# Fitting a nanobody to a Veg family protein

How can one binder satisfy oily side chains, acidic groups and histidine rings that sit close together? The oily groups favor burial, the acids need polar partners, and histidine can both stack and hydrogen-bond. This is the problem posed by a patch of helix and strand on a Veg family protein from Bacillota, and our binder is a nanobody of 113 residues. All the structures and binding effects described here are computed, and none is measured.

Target sequence: MGKSNITDIRQHLEGHVGNKVQISANKGRKRIVLQEGVLESTYPCVFMVRVKEDRGSYEHQVTYMYSDVLTEDVVIEFV

Starting nanobody: QVQLQESGGGLVQPGGSLRLSCAASGTSVRYIGMGWYRQAPGKERELVASILRNLPPNYAESVEGRFTISRDNVKNTLYLQMNSLKPEDTAMYYCRDWRSGSWGQGTQVTVSS

Modelled complex:
């Protein structure tokens, strides 16, 4: 797997830090986890989304790998 | 299995416009990450514009406001509309599919008076 593909995804997401996103993550066995949050930060191999749970009373950070975006195990959409 | 074919390059005067096309097969432009890149003589290949799923496009600072990346899902084609062209935009232009890592063969853009 080429490192430049991951770098291109990271560069794209760096331009949209602070945007609200909806994330669909495939957890296997047809289990899809949907989360909504703010794209908070990008690192060399992963990015972080700040997610609000329980109608906004609880916030936490979720980490996603760029490689999972490449394989479509993680799907990012703007809201 | 992925094949990319660029077209639409040519010779144009400063201030002119060109529209590049990247016809794709073996992959879909609708839901993938793709980018347009360019390489001028003696320089490294650089990202010019990118599209990733339904996220807003990104552009290199040198082309922002002048170039527009888009796609046609019916024709399975990625486009780069280049307006207000400058001599500095002279380069071989390539499209790339991020999922496969495949490159097209390139199309030459020359901006000269």
């Amino acid at each position: 797997m080429g490192k430049s593909n991951i770098t291109d995804i990271r560069q794209h997401l760096e331009g949209h830090v602070g945007n609200k996103v909806q994330i669909s993550a495939n957890k296997g066995r047809k289990r899809i986890v949907l989360q909504e949050g703010v794209l908070e930060s990008t690192y060399p191999c992963v990015f972080m989304v700040r997610v609000k749970e329980d109608r906004g009373s609880y916030e936490h950070q979720v980490t996603y790998m760029y490689s999972d975006v490449l394989t479509e195990d993680v799907v990012i959409e703007f809201v | 299995q992925v094949q990319l074919q660029e077209s639409g390059g040519g010779l144009v005067q400063p201030g002119g416009s060109l529209r590049l096309s990247c016809a794709a097969s073996g992959t879909s432009v609708r839901y993938i990450g793709m980018g347009w890149y360019r390489q001028a003589p003696g320089k490294e290949r650089e990202l010019v514009a990118s599209i990733l799923r339904n996220l807003p496009p990104n552009y290199a600072e040198s082309v922002e406001g002048r170039f527009t990346i888009s796609r046609d899902n019916v024709k399975n084609t990625l486009y780069l509309q280049m307006n207000s062209l400058k001599p500095e935009d002279t380069a071989m232009y390539y499209c790339r599919d991020w999922r496969s890592g495949s490159w097209g063969q390139g199309t030459q853009v020359t901006v000269s008076s």

Numbering runs sequentially along each chain and follows no antibody scheme. The nanobody's three binding loops are CDR1, CDR2 and CDR3. Each variant is compared with the parent sequence, meaning the best design up to that point.

## Lysine in place of Leu52

Does lysine in place of Leu52, in CDR2, do anything to predicted binding? Yes, it weakens it greatly. The leucine rests against the target's His12, whereas the lysine variant cannot be placed reliably on the target. A plausible reason is that the charged tip loses its surrounding water without finding a partner.

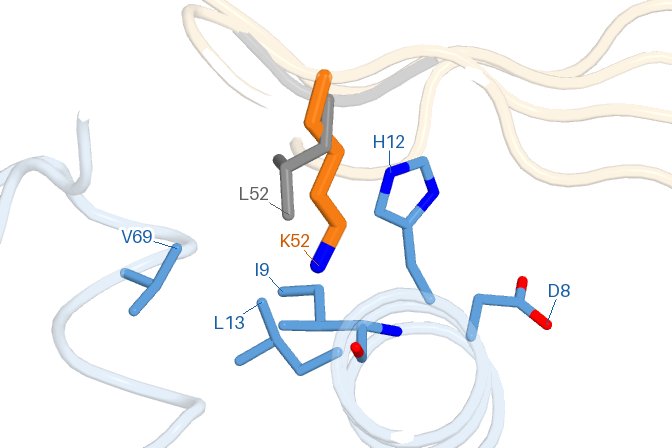
Lysine in place of Leu52, laid onto the parent's pose near the target's Ile9, His12 and Leu13, with the old side chain gray, the new one orange and target residues blue. Each close-up shows one of several predicted models, with close polar atoms joined by dashes; some don't hold up in repeat predictions, and the text doesn't count them.

## Methionine in place of Trp98, valine in place of Ser100

What do methionine in place of Trp98 and valine in place of Ser100, both in CDR3, do to the modelled interaction? They loosen it, and no dependable pose emerges. Trp98 covers the target's Asp8, Ile9 and His12, and hydrogen-bonds to Asp8 and, through backbone, to Asn5. Ser100 only grazes Asn5. Losing the broad ring is the likelier cause, though the two mutations are not separated.

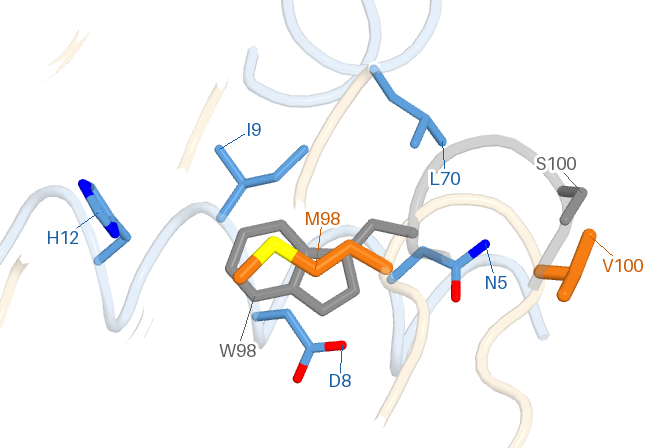
Methionine in place of Trp98 and valine in place of Ser100, with the target's Asn5, Asp8, Ile9 and His12.

## Arginine in place of Trp98

With arginine in place of Trp98, does predicted binding drop? Yes, steeply. Arginine could in principle pair with the target's Asp8, but the variant finds no convincing placement. Neither flexible replacement has matched tryptophan, which suggests that this helix face suits a wide, rigid ring.

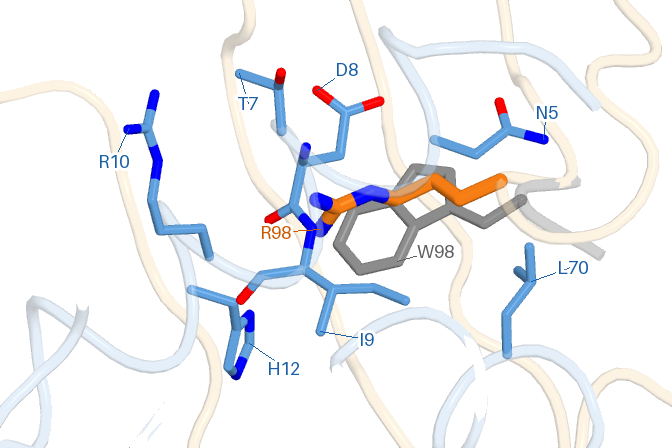
Arginine in place of Trp98, laid onto the parent's pose beside the target's Asp8, Ile9 and His12.

## Leucine in place of Ile51, methionine in place of Leu55

Is a variant with leucine in place of Ile51 and methionine in place of Leu55 worth synthesizing for tighter binding? Likely so, since its predicted binding improves. In CDR2, position 51 skims the target's His12 before and after. Leu55 lies on the target's Ile76, Glu77 and Phe78, while Met55 trades Glu77 for His16, so its longer, flexible chain may help span strand and helix.

The binder's Asn54 also gains a backbone-to-backbone hydrogen bond with the target's Phe78, Pro57 gains a backbone bond to His16, and Ile32 meets Glu72. The binder's Arg53 leaves Val75. The gain belongs to the pair of mutations, and both enter the parent sequence.

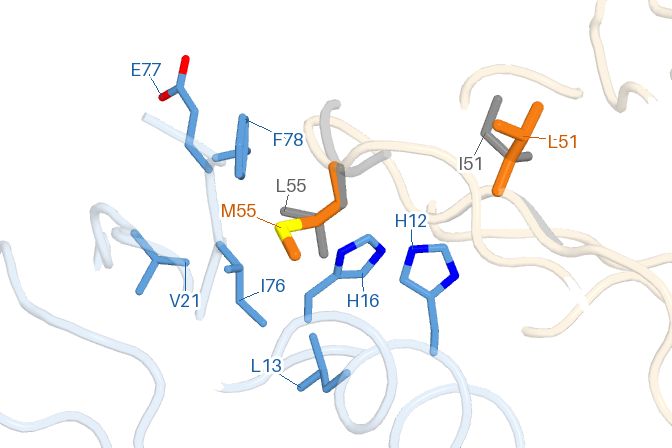
Methionine in place of Leu55 and leucine in place of Ile51, with the target's His12, His16, Ile76 and Phe78.

## Histidine at 32, alanine at 52, lysine at 53, isoleucine at 56

Are histidine in place of Ile32, alanine in place of Leu52, lysine in place of Arg53 and isoleucine in place of Pro56 bad news for predicted binding? Yes, very bad, and the pose becomes uncertain. In the parent, Ile32 of CDR1 touches the target's Leu70 and Glu72. In CDR2, Leu52 meets the target's His12, Arg53 pairs with Glu72, and Pro56 sits against His16 and Phe78. With so much altered at once, no single mutation can be blamed.

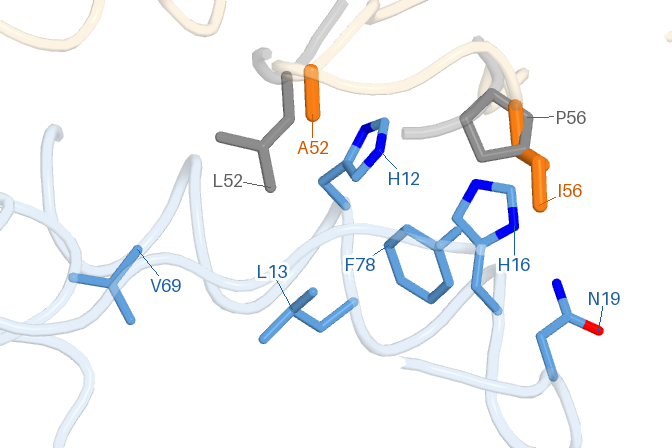
Isoleucine in place of Pro56 and alanine in place of Leu52, with the target's His12, Leu13, His16 and Phe78.

## Lysine in place of Arg53

Suppose lysine in place of Arg53 is the only mutation: is the nanobody expected to become a poorer binder? No, a better one. Both side chains form a salt bridge, a pairing of opposite charges, with the target's Glu72, and the binder's Ile32 loses its contact with that residue. These contacts do not explain the gain, though lysine's smaller tip may fit more easily. Lys53 is carried forward.

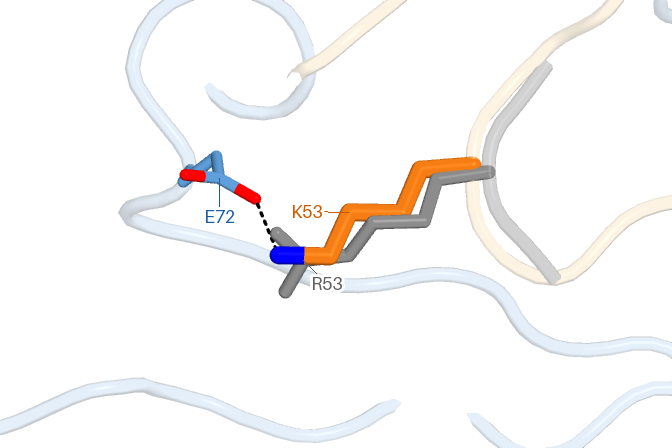
Lysine in place of Arg53, beside the target's Glu72.

## Proline at 51, phenylalanine at 54, aspartate at 58, methionine at 96

Do proline in place of Leu51, phenylalanine in place of Asn54, aspartate in place of Asn58 and methionine in place of Arg96 affect predicted binding? Yes, they weaken it severely, leaving no trustworthy pose. In the parent's CDR2, Asn54 bonds to the backbone of the target's Phe78 and Asn58 to that of Gln11. Arg96, in CDR3, forms a salt bridge with the target's Asp8. Disturbing any of these could matter, and proline might also distort the backbone at 51.

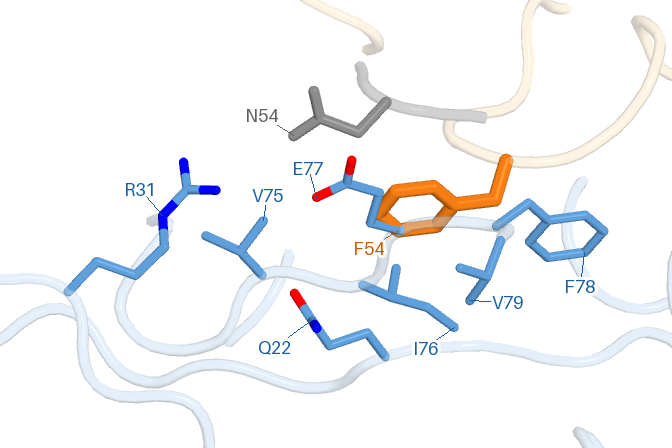
Phenylalanine in place of Asn54, laid onto the parent's pose near the target's Ile76, Glu77 and Phe78.

## Tyrosine in place of Leu51 and Arg96

What does tyrosine in place of both Leu51 and Arg96 do to the computed interaction? It loosens it. Position 51 still only brushes the target's His12. Arg96 offers a salt bridge to the target's Asp8 and a hydrogen bond to Ser4, whereas Tyr96 leans on Asp8 and bonds to Asn5. In this setting, the neutral ring may not make up for the lost charge pair.

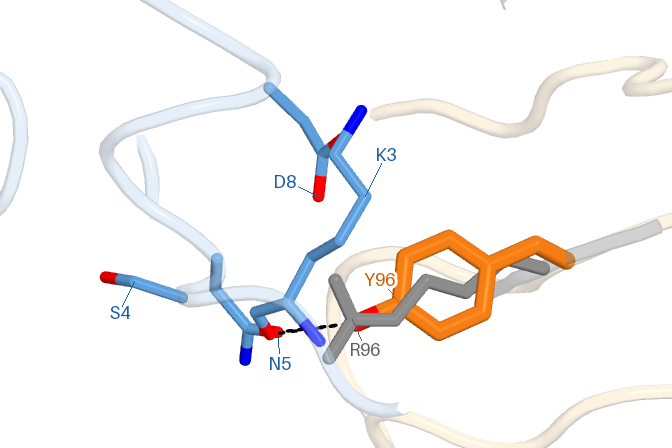
Tyrosine in place of Arg96, with the target's Ser4, Asn5 and Asp8.

## Tyrosine in place of Arg96

With only tyrosine in place of Arg96, does predicted binding drop? Yes, sharply. The salt bridge to the target's Asp8 is no longer possible, and the variant has no reliable placement. Comparison with the previous variant suggests that Tyr51 softens the loss despite its marginal contact, perhaps by influencing the binder's shape.

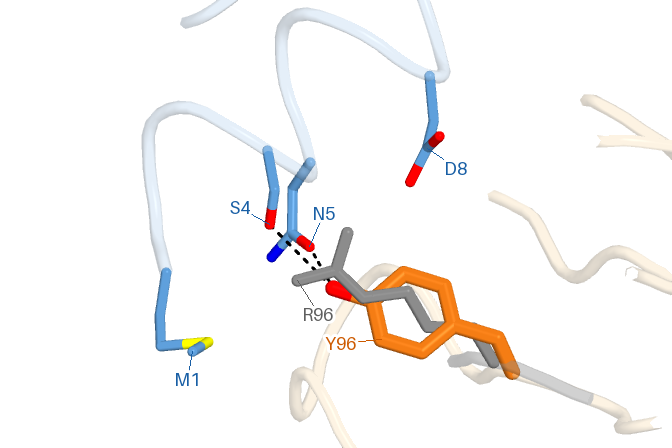
Tyrosine in place of Arg96, with the target's Met1, Ser4, Asn5 and Asp8.

## Threonine at 28, phenylalanine at 31, tyrosine at 51 and 96

Is it worth making a variant with threonine in place of Ser28, phenylalanine in place of Tyr31, and tyrosine in place of both Leu51 and Arg96? Probably yes, as it is predicted to bind better. Neither new CDR1 residue holds a steady target contact, and Tyr51 and Tyr96 make only glancing ones.

The gains appear elsewhere. The binder's Arg30 forms a salt bridge with the target's Glu72, Ile32 returns to Glu72, and Leu52 reaches Ile9. In exchange, the binder's Ile32 leaves Val69, and Pro57 and Asn58 lose hydrogen bonds to His16 and Gln11 respectively.

Since the two tyrosines alone fare worse than the parent, the CDR1 pair makes the difference, possibly by repositioning its loop. All four mutations join the parent sequence.

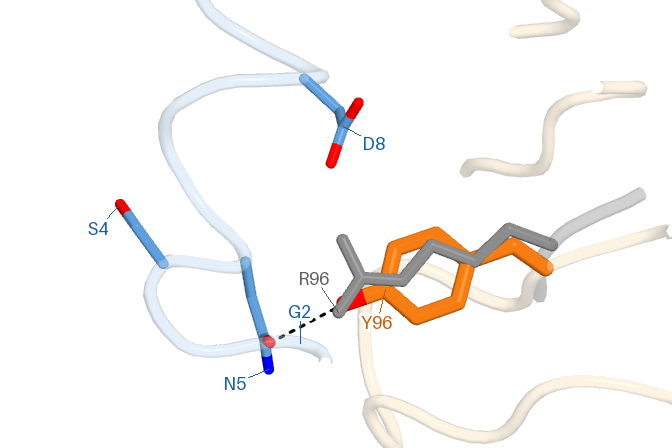
Tyrosine in place of Arg96, with the target's Gly2, Ser4, Asn5 and Asp8.

## Arginine in place of Lys53, leucine in place of Met55

Are arginine in place of Lys53 and leucine in place of Met55, both starting residues, bad news for predicted binding? Yes, the loss is large. Arg53 keeps the salt bridge to the target's Glu72 and adds one to Glu77. However, Met55 by now touches the target's His16, Val21, Ile76, Glu77 and Phe78, and leucine keeps only the last two. The binder's Leu52 also leaves Ile9, and Trp98 leaves Leu70. The extra charge pair apparently cannot repay so much lost packing.

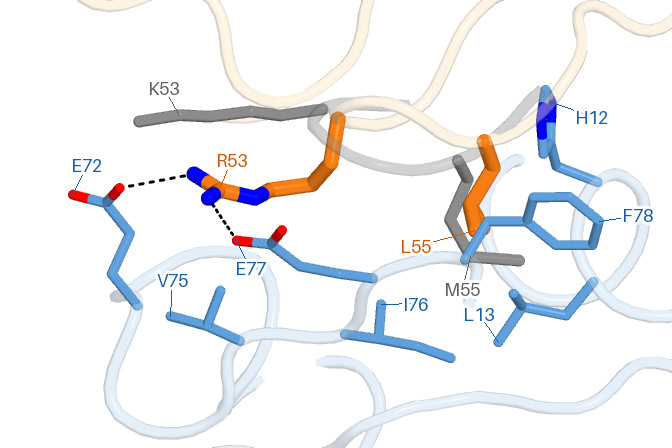
Leucine in place of Met55 and arginine in place of Lys53, with the target's Glu72, Ile76, Glu77 and Phe78.

## Alanine in place of Pro56

Suppose we put alanine in place of Pro56: does the model give a poorer binder? Yes, a much poorer one. The backbone hydrogen bonds to the target's His12 and His16 survive, but the packing against His16 and Phe78 disappears. Proline's ring probably both fills that space and stiffens CDR2.

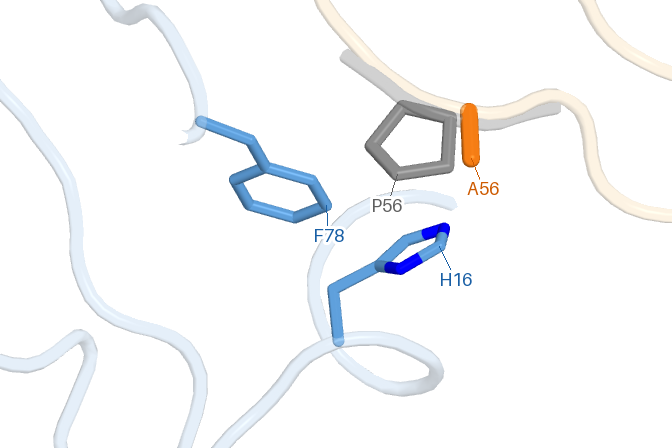
Alanine in place of Pro56, with the target's His16 and Phe78.

## Glycine at 30, aspartate at 51, leucine at 54, threonine at 57

Do glycine in place of Arg30, aspartate in place of Tyr51, leucine in place of Asn54 and threonine in place of Pro57 change predicted binding? Yes, they weaken it greatly, and the pose is unresolved. Glycine cannot reproduce Arg30's salt bridge to the target's Glu72 or its bond to the Thr71 backbone. Asn54 normally lies along the target's Glu77 and Phe78, while Tyr51 and Pro57 make little contact. The individual effects remain unknown.

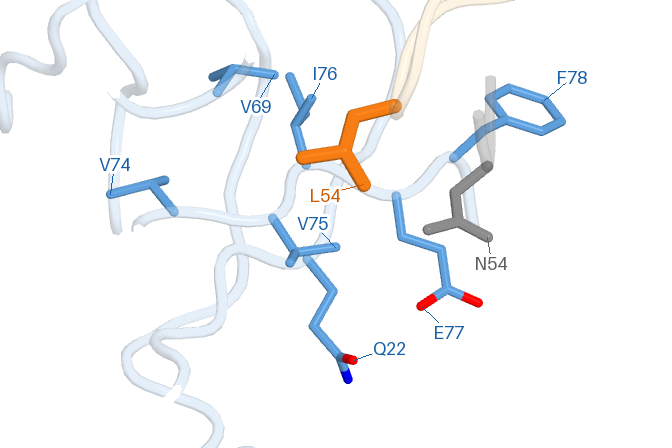
Leucine in place of Asn54, laid onto the parent's pose near the target's Val75, Ile76, Glu77 and Phe78.

## Isoleucine in place of Leu52

What does isoleucine in place of Leu52 do to the predicted interaction? It loosens it considerably. Leucine now contacts the target's Ile9, His12 and Leu13, but isoleucine retains only His12. The binder's Trp98 loses His12, and Met55 trades His16 and Glu77 for Leu13, while framework Leu47 picks up Asp8. The two isomers are similarly oily, so branching nearer the backbone probably spoils the fit.

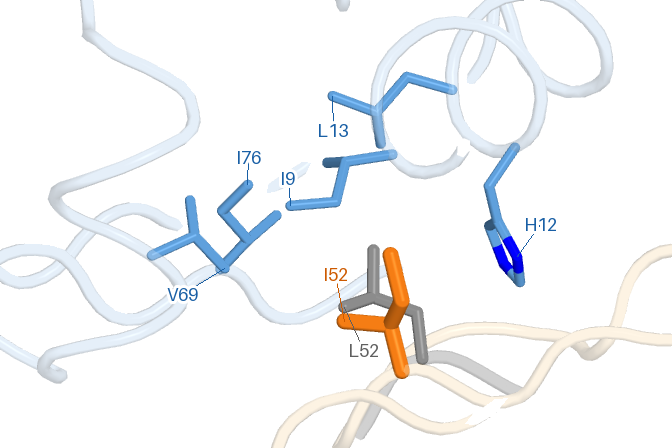
Isoleucine in place of Leu52, with the target's Ile9, His12 and Leu13.

## Tyrosine in place of Leu52

With tyrosine in place of Leu52, does modelled binding drop? Yes, by a wide margin. The ring keeps the target's His12 and reaches Ile76 but gives up Ile9 and Leu13, and the binder's Trp98 loses Leu70. New contacts from the binder's Arg45, Met55 and Asn58 do not compensate. As with isoleucine, the likely problem is a poor match to the helix surface.

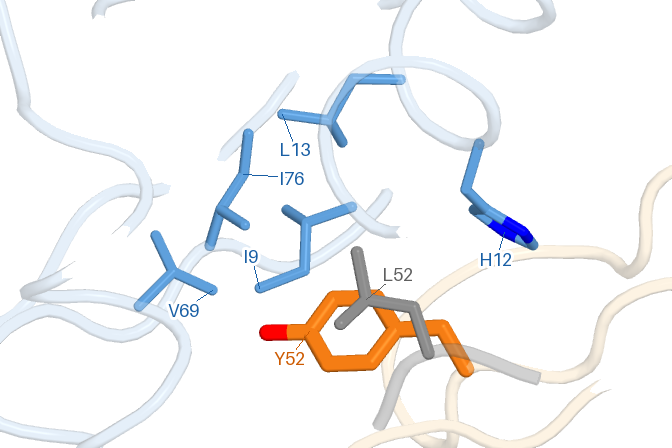
Tyrosine in place of Leu52, with the target's Ile9, His12, Leu13 and Ile76.

## Alanine in place of Ser50, serine in place of Lys53

Is a variant with alanine in place of Ser50 and serine in place of Lys53 worth synthesizing? No, it is predicted to bind far worse, with no settled pose. These CDR2 mutations remove the hydroxyl that bonds to the target's His12 and the charge that pairs with Glu72. Either loss, or both, could be responsible.

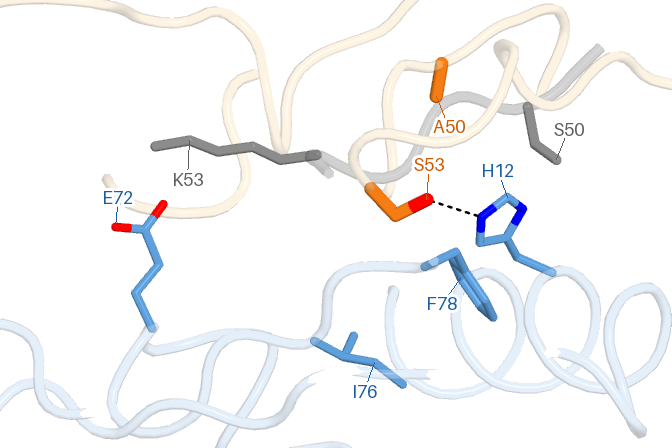
Serine in place of Lys53 and alanine in place of Ser50, with the target's His12 and Glu72.

## What this target wants from a binder

The best design carries Thr28, Phe31, Tyr51, Lys53, Met55 and Tyr96. It is predicted to bind far better than the starting nanobody, and its interface is modelled with confidence.

Final nanobody: QVQLQESGGGLVQPGGSLRLSCAASGTTVRFIGMGWYRQAPGKERELVASYLKNMPPNYAESVEGRFTISRDNVKNTLYLQMNSLKPEDTAMYYCYDWRSGSWGQGTQVTVSS

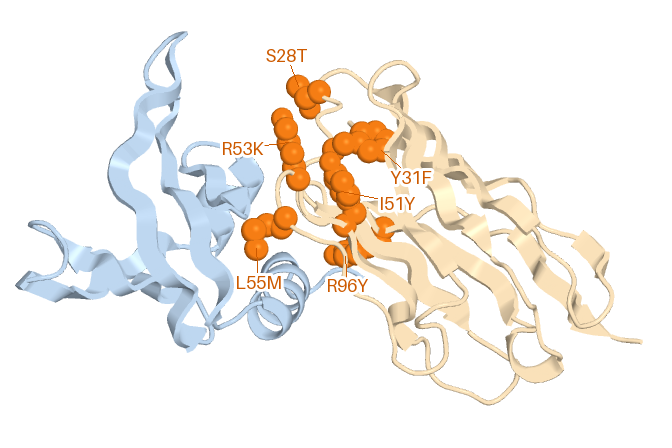
The final complex, with the target pale blue, the binder pale orange and side chains that differ from the start as orange spheres.

The predictions favor closely fitted nonpolar side chains. The binder's Leu52 suits the target's Ile9, His12 and Leu13, and Trp98 covers Asp8, Ile9, His12 and Leu70. Pro56 fits against the target's His16 and Phe78. Met55 spans helix and strand, although it is only ever tested alongside another mutation.

Around this core, the predictions favor positive charge facing the target's Glu72, supplied by Arg30 and by lysine in preference to arginine at 53. The binder's Tyr37 hydrogen-bonds to Asp8, Ser50 and Asn58 to His12, and Asn54 to the backbone of Phe78, though none of these four is tested alone.

The predictions argue against a charged, aromatic or β-branched residue at binder position 52, trimming the proline at 56, and replacing the ring at 98 with a flexible chain. They also caution against giving up packing for an extra salt bridge, or replacing Arg96 with tyrosine in isolation, since that mutation comes out ahead only together with the changes at 28, 31 and 51.